# Mutating a minibinder against asparagine synthase

The target was asparagine synthase (glutamine-hydrolyzing).

Target sequence: MCGITGFWNLDGKPVNREELIRFTNQISHRGPDGWDVHIFDSASLGFGHRRLAIIDTTDAGRQPMSYANRYWMVFNGELYNFVELRKELEGLGYQFTTDSDTEVVLASYDKWGEDCQFKFNGMWALVIWDTQEKDCLHHVTASV

Starting minibinder: QRLRPSLDIQINSLADGFRPRFIRITRDTPRRLGLDAIQVRIAIAQLGPDHFELPRLEFVPRPRRQ

Computed backbone of the complex, before any changes:
Amino acid sequence: MCGITGFWNLDGKPVNREELIRFTNQISHRGPDGWDVHIFDSASLGFGHRRLAIIDTTDAGRQPMSYANRYWMVFNGELYNFVELRKELEGLGYQFTTDSDTEVVLASYDKWGEDCQFKFNGMWALVIWDTQEKDCLHHVTASV
Amino acid sequence: QRLRPSLDIQINSLADGFRPRFIRITRDTPRRLGLDAIQVRIAIAQLGPDHFELPRLEFVPRPRRQ
Repeated sequence: MCGITGFWNLDGKPVNREELIRFTNQISHRGPDGWDVHIFDSASLGFGHRRLAIIDTTDAGRQPMSYANRYWMVFNGELYNFVELRKELEGLGYQFTTDSDTEVVLASYDKWGEDCQFKFNGMWALVIWDTQEKDCLHHVTASV
Repeated sequence: QRLRPSLDIQINSLADGFRPRFIRITRDTPRRLGLDAIQVRIAIAQLGPDHFELPRLEFVPRPRRQ
């Protein structure tokens, strides 16, 4: 059972690690799987992640993943066509440092914005933090 | 113009053929909703192998001073 959490402190205070851990553990009522949290003190932002087990914290595909010194993402899912997408993005000038489908998601988001979803074949849930939003307007209304 | 950070949230569920949508959250989002929030909390639980619940957003209010 997997899940994603996030705290974003708007008052600039550091994210409280113990609160984020508690919140992350509350998204599943099942017995404990593995979990981890990552805190970005400079952004007052924290991500939590629950997964079946914590196997390796130094894996090149480890999350949260950063891209281009601009995006941070937590991603649950599988992008079945990531090899094809990687080739397309390489043809457009993108470079990759991992073999992970997670990096391909971030590069796709950089290239196509929200429309990247129409390129994807797979299943996912994700949260992306864009540290350099050029447009300070907007709010996307969620619809069913 | 100063760049401003934002959070984008997307979920896809193949079970319903539902098209995912990004939910964009900025530092102005609570104010535009009339909320005096100091924190945004996000939760997305996987309900099954091919299923995620919709994102749950919580806006935590400023604590009262006494």

All structures and changes in binding described here came from a computer model's assessment of predicted interfaces, not from measurement.

## The paired strands and their loops

The first variant combined Leu3Tyr and Arg21Gln, and the calculation rated it about level with the starting design. In the binder's N-terminal loop, Tyr3 kept leucine's contacts with target Gln132 and Lys134 and added Glu133. Position 21, on the second strand, only brushed the target with either side chain. Both sites seemed peripheral, and the start remained the running best.

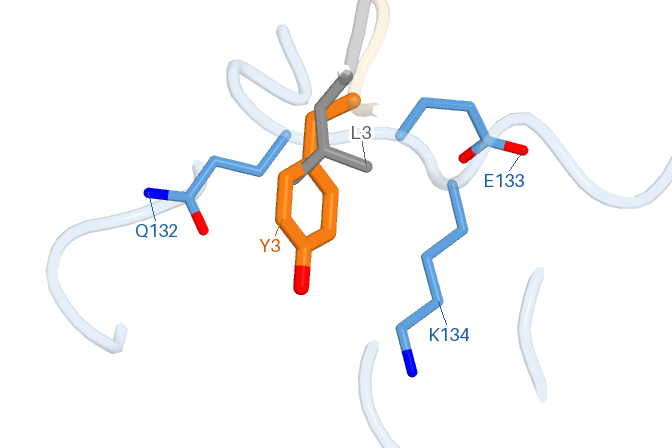
Leu3Tyr beside target Gln132, Glu133 and Lys134, with the old side chain gray, the new one orange and target residues blue. These views use one predicted model apiece and draw its polar contacts as dashes; the text counts only contacts that most of the models share.

Ser6Pro with Ile23Leu also left predicted binding about the same. Proline has no backbone NH to donate, and the first strand's hydrogen bond from position 6 to target Asp130 disappeared. The pose shifted: Leu23 formed a backbone bond with target His138, where isoleucine had rested on Ala142, and binder Arg24 lost its salt bridge to Glu133. Gains and losses may have cancelled, and neither mutation was kept.

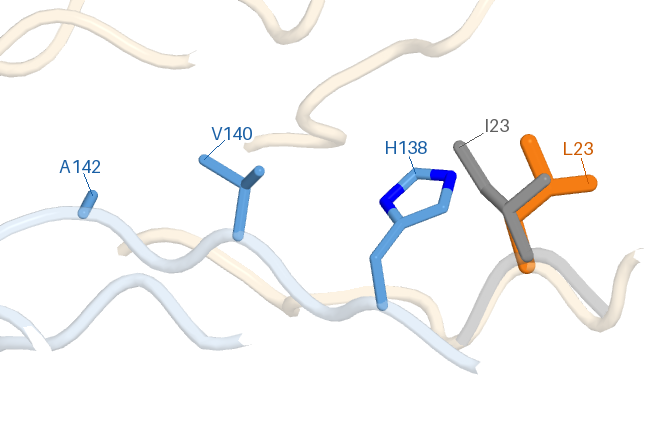
Ile23Leu near target His138, Val140 and Ala142.

Ile38Asn and Ile42Ser together were heavily disfavored by the calculation. These third-strand isoleucines had made backbone bonds to target Leu10 and Gly6 while packing against Asp11 and Val127, respectively. The variant could not be placed reliably, so its contacts were unknown. Small polar residues plausibly gave up both the hydrophobic burial and the strand preference of isoleucine.

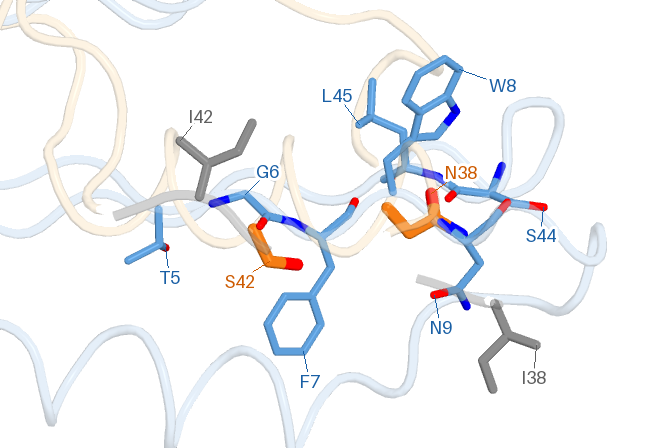
Ile38Asn and Ile42Ser laid onto the earlier design's pose, alongside target Gly6, Phe7, Trp8 and Asn9.

Arg19Val plus Gln46Leu made little difference to predicted binding. The binder's loop lost its contact between position 19 and target Phe118. On the third strand, Leu46 preserved both the backbone bond and the packing that glutamine had made with target Cys2. Backbone pairing can survive a change of side chain, which may explain the tolerance. The running best stood.

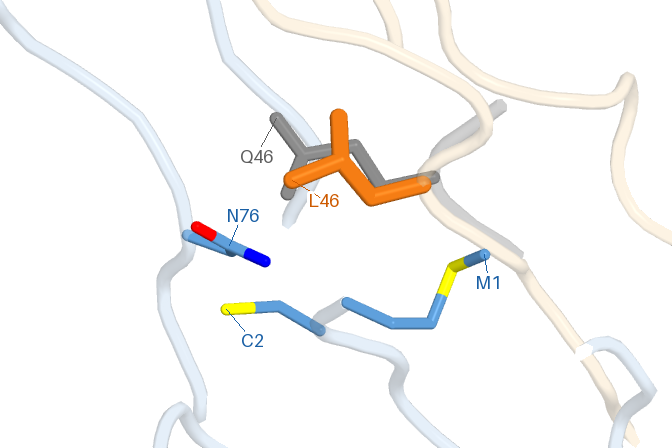
Gln46Leu beside target Met1, Cys2 and Asn76.

## The surface around target Tyr109

With Asp8Glu and Phe22Tyr, the variant was neither favored nor disfavored. The longer Glu8, on the first strand, traded aspartate's hydrogen bond to target Tyr109 for packing and came near the like charge of Glu114. On the second strand, Tyr22 hydrogen-bonded to Glu114 but gave up phenylalanine's contacts with Tyr109, Cys116 and Leu126. The new bond may have offset those costs, and the pair was not retained.

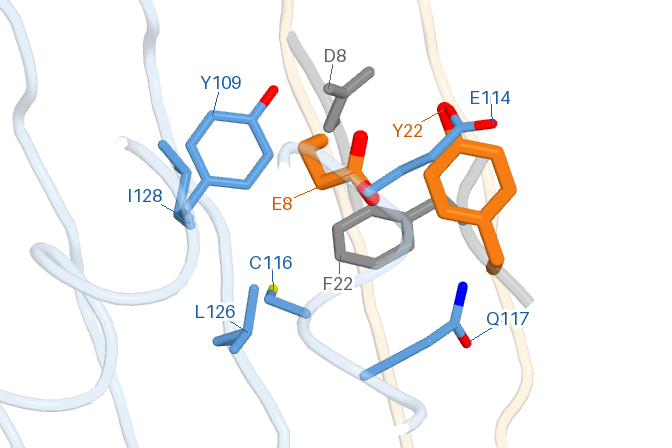
Phe22Tyr and Asp8Glu near target Tyr109, Glu114, Cys116 and Leu126.

The variant carrying Leu3Pro and Gln10Met was expected to be a stronger binder and became the running best. Pro3 made only glancing contact with the target. On the first strand, Met10 gave up glutamine's hydrogen bond to target Gln117, but still packed on Gln117 and Leu126 and now reached Cys116. A flexible, nonpolar side chain plausibly suited this partly hydrophobic patch, although proline's share could not be separated. Nearby, binder Pro20 settled against Trp124, and Arg24 exchanged its salt bridge to Glu114 for a hydrogen bond to Tyr109.

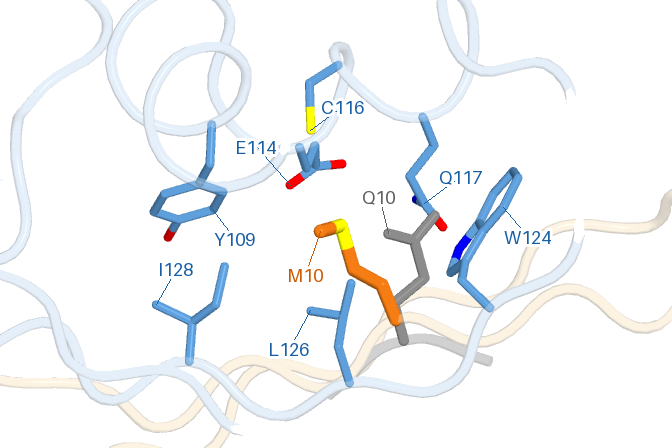
Gln10Met among target Cys116, Gln117, Trp124 and Leu126.

Asp8His with Ile38Ala was expected to be a much weaker binder than the new running best. His8 kept aspartate's contacts and added a hydrogen bond to target Glu133. Ala38, however, lost the backbone bond to target Leu10 and hardly reached Asp11. The pose moved, and neighboring binder Gln39 came away from Phe7 and Asn9. With the earlier Ile38Asn variant, this suggested that a bulky hydrophobic residue secures this end of the third strand, though neither variant isolated it.

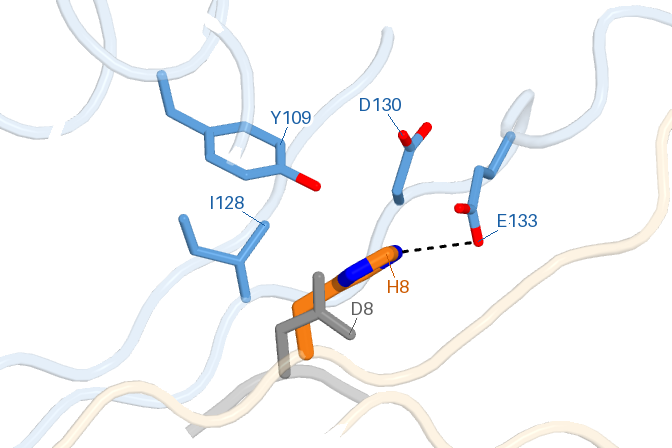
Asp8His near target Tyr109, Ile128, Asp130 and Glu133.

The calculation favored Asp8Asn combined with Leu14Phe, and both were carried forward. Asn8 retained the hydrogen bond to target Tyr109 and the backbone pairing with Ile128, and added a side-chain bond to the Ile128 backbone. Unlike aspartate, an amide can donate hydrogen bonds, and it brings no negative charge to this acidic neighborhood. Binder Met10 also reached Tyr109, and Arg24 regained its salt bridge to Glu114. Phe14, in a loop, had no persistent target contact, so asparagine was the likelier contributor, without being proven so.

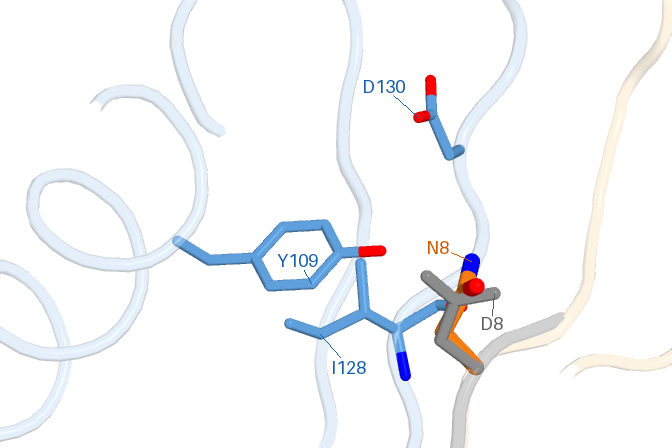
Asp8Asn beside target Tyr109, Ile128 and Asp130.

## The outer strands and connecting loops

Thr26Val and Gln46Ala yielded no appreciable change in predicted binding, so the running best stayed. Loop position 26 only grazed target Trp8 before and after. Ala46 lost a hydrogen bond that glutamine had by now formed with target Asn76, but kept its backbone bond and packing with Cys2. As with leucine, this position seemed to ask little of its side chain.

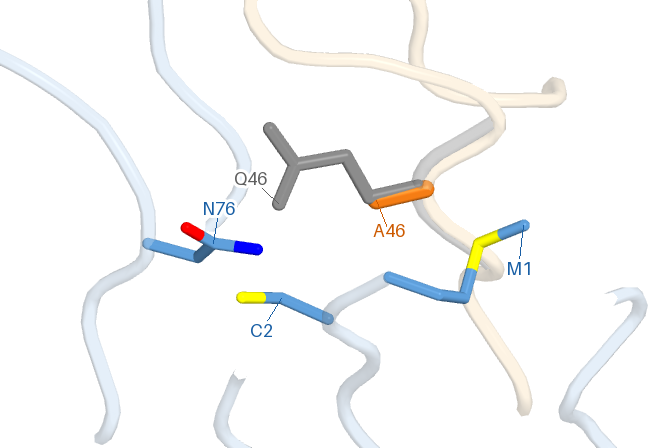
Gln46Ala beside target Met1, Cys2 and Asn76.

Arg27Val paired with Phe52Thr was disfavored. In the binder's loop, Val27 still lay against target Trp8 but could not reproduce arginine's hydrogen bond to the Leu10 backbone. On the fourth strand, Phe52 had covered target Asn76, Met123, Trp124 and Ala125, whereas threonine held on to none of them. Nearby binder Asp50 also left Met123. Removing the broad aromatic surface probably hurt, though the lost arginine bond could have mattered too.

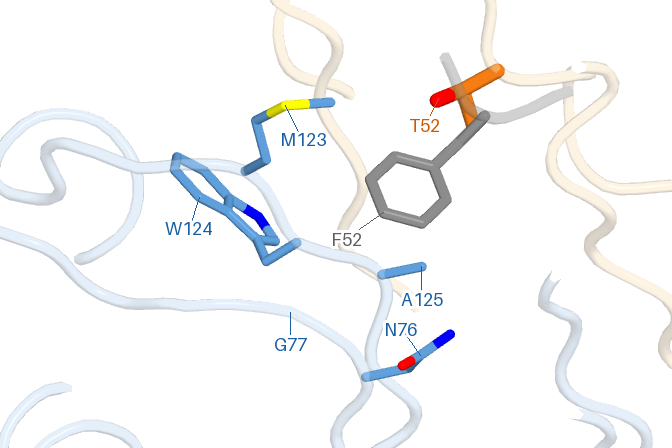
Phe52Thr near target Asn76, Met123, Trp124 and Ala125.

A weaker binder was also expected from Ile9Gln with Ala37Ser. First-strand Ile9 had only lightly touched target Leu126 and Val127, and glutamine made no steady contact. Loop position 37 skimmed target Leu10 either way. Yet the pose shifted, separating binder Pro5 from Trp129, Ser6 from Asp130 and Leu7 from Trp8. The mutated residues' own contacts did little to explain this; perhaps isoleucine helped hold the strand in shape.

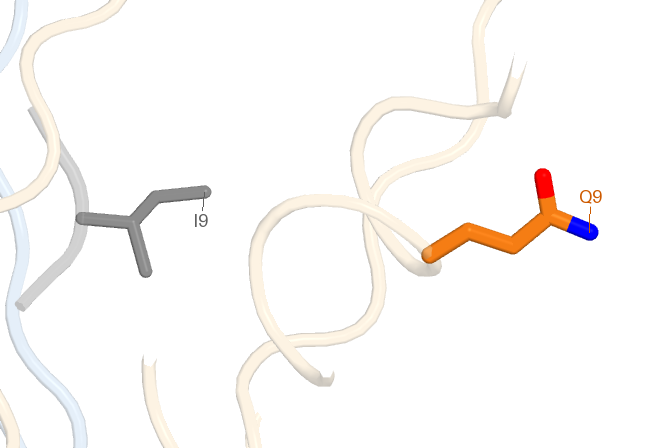
Ile9Gln, with the old binder laid onto the new pose and no target residue close enough to be drawn.

The calculation strongly disfavored Arg24Lys together with Pro30Phe. From the second strand, Arg24 had linked target Tyr109 and Glu114 through a hydrogen bond and a salt bridge. Lysine made neither, instead pairing with Glu133 and resting on His139. It preserved the charge but lacked the flat guanidinium group that can engage several partners at once. Phe30 packed on target Leu10 as proline had, although replacing proline could have altered the binder's helix, so the loss could not be assigned to lysine alone.

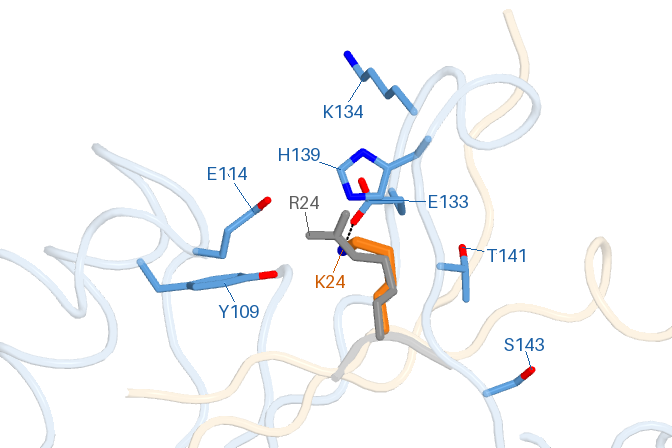
Arg24Lys among target Tyr109, Glu114, Glu133 and His139.

Gln39Gly and Pro55Glu gave a variant expected to bind more strongly, and it became the running best. Gly39 surrendered glutamine's packing on target Phe7 and Asn9 and its hydrogen bond to Asn9. Its third-strand neighbors gained, however: Ile38 added a backbone bond to target Asp11, Val40 packed on Trp8, and Arg41 took over hydrogen bonding to Asn9. Removing the side chain may have let the strand settle more snugly. Glu55, on the fourth strand, just grazed target Ile27, and its contribution was unresolved.

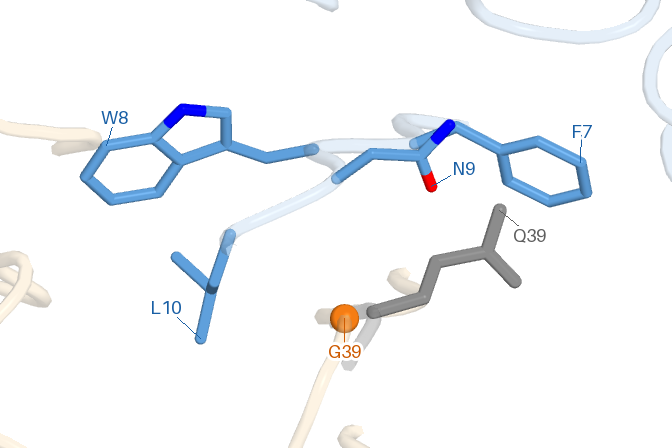
Gln39Gly beside target Phe7, Trp8, Asn9 and Leu10.

## The first strand against target residues 126 to 129

Asn8Leu with Ile9Phe was expected to be a weaker binder. Leu8 kept the backbone pairing and packed on target Tyr109 and Ile128, but could not make asparagine's side-chain hydrogen bonds. Phe9 pressed more fully on target Val127, while binder Met10 lost Tyr109 and Cys116. The extra hydrophobic contact apparently did not repay these losses.

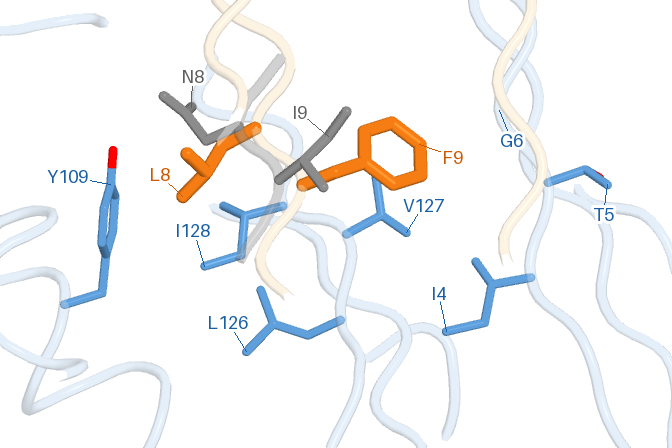
Asn8Leu and Ile9Phe near target Tyr109, Leu126, Val127 and Ile128.

Leu7Tyr plus Ile25Phe was disfavored by a wide margin. Leu7 had nestled among target Trp8, Leu45, Phe47 and Trp129; tyrosine kept these and added Gly6 and Val127. On the second strand, Phe25 packed on Trp8 as isoleucine had. Elsewhere, binder Arg24 lost its bonds to Tyr109 and Glu114, and Arg21 its backbone bond to Gln117. The larger rings may have crowded the site and disturbed the second strand.

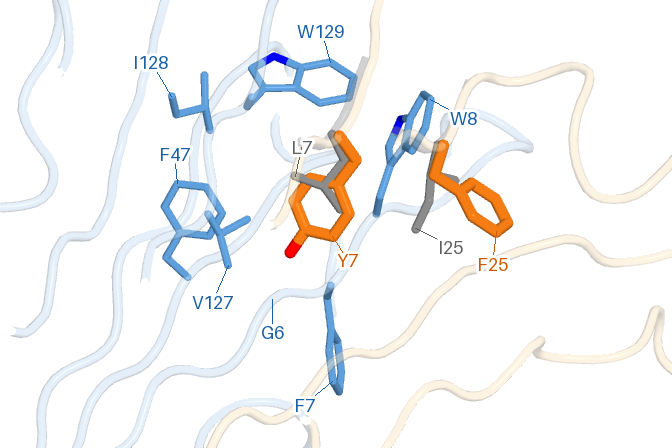
Leu7Tyr and Ile25Phe near target Trp8, Phe47, Val127 and Trp129.

The calculation also disfavored Leu7Phe with Ile25Ala, though less severely. Phe7 reached the same target residues as tyrosine had, while Ala25 scarcely touched target Trp8. Lost packing at position 25, crowding at position 7, or both could have been responsible. In neither variant did a ring's wider contacts translate into better predicted binding.

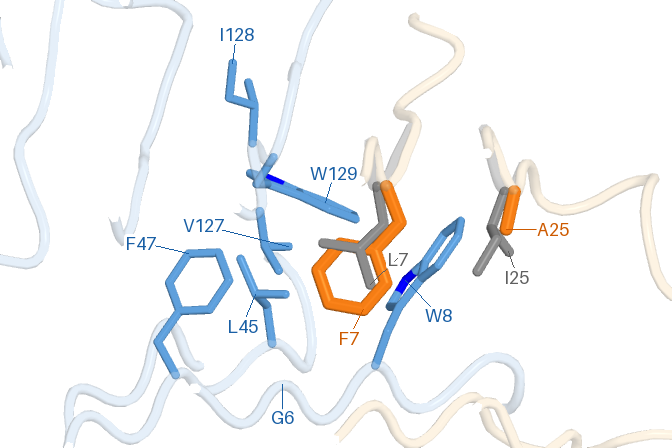
Leu7Phe and Ile25Ala near target Trp8, Leu45, Phe47 and Trp129.

## What this target wants from a binder

The best design overall carried Leu3Pro, Asp8Asn, Gln10Met, Leu14Phe, Gln39Gly and Pro55Glu. It was expected to be a far stronger binder than the start, and its interface was predicted with confidence.

Final sequence: QRPRPSLNIMINSFADGFRPRFIRITRDTPRRLGLDAIGVRIAIAQLGPDHFELERLEFVPRPRRQ

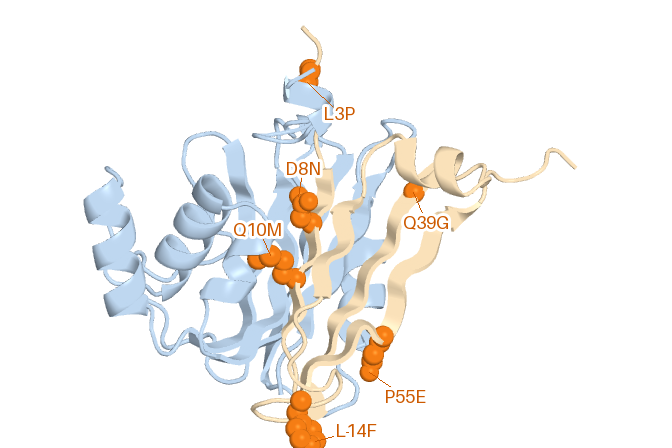
The whole final complex, with the target pale blue, the binder pale orange and side chains that differ from the start as orange spheres.

The predictions favored a binder that paired backbones with two stretches of the target: its first strand ran along target Trp124 to Asp130, and its third along Cys2 to Asp11. Because mutations came in pairs, the side-chain preferences remained inferences.

On the first strand, the favored pattern was a medium-sized aliphatic Leu7 in the target's aromatic pocket, a compact neutral amide at position 8 bonding to Tyr109 and Ile128, isoleucine at 9, and flexible Met10 over Cys116 and Leu126. Elsewhere, the predictions favored binder Arg24 facing target Tyr109 and Glu114, Ile25 and Arg27 beside Trp8, and aromatic Phe52 over Met123 to Ala125. The third strand fared best with hydrophobic Ile38 and Ile42 and with glycine at 39, while positions 3 and 46 tolerated varied side chains.

The changes to avoid, as far as the calculation showed, were aromatic rings at binder position 7, small or polar replacements for the strand isoleucines and Phe52, and substitutions that removed the side-chain hydrogen bonds of Asn8, Arg24 or Arg27.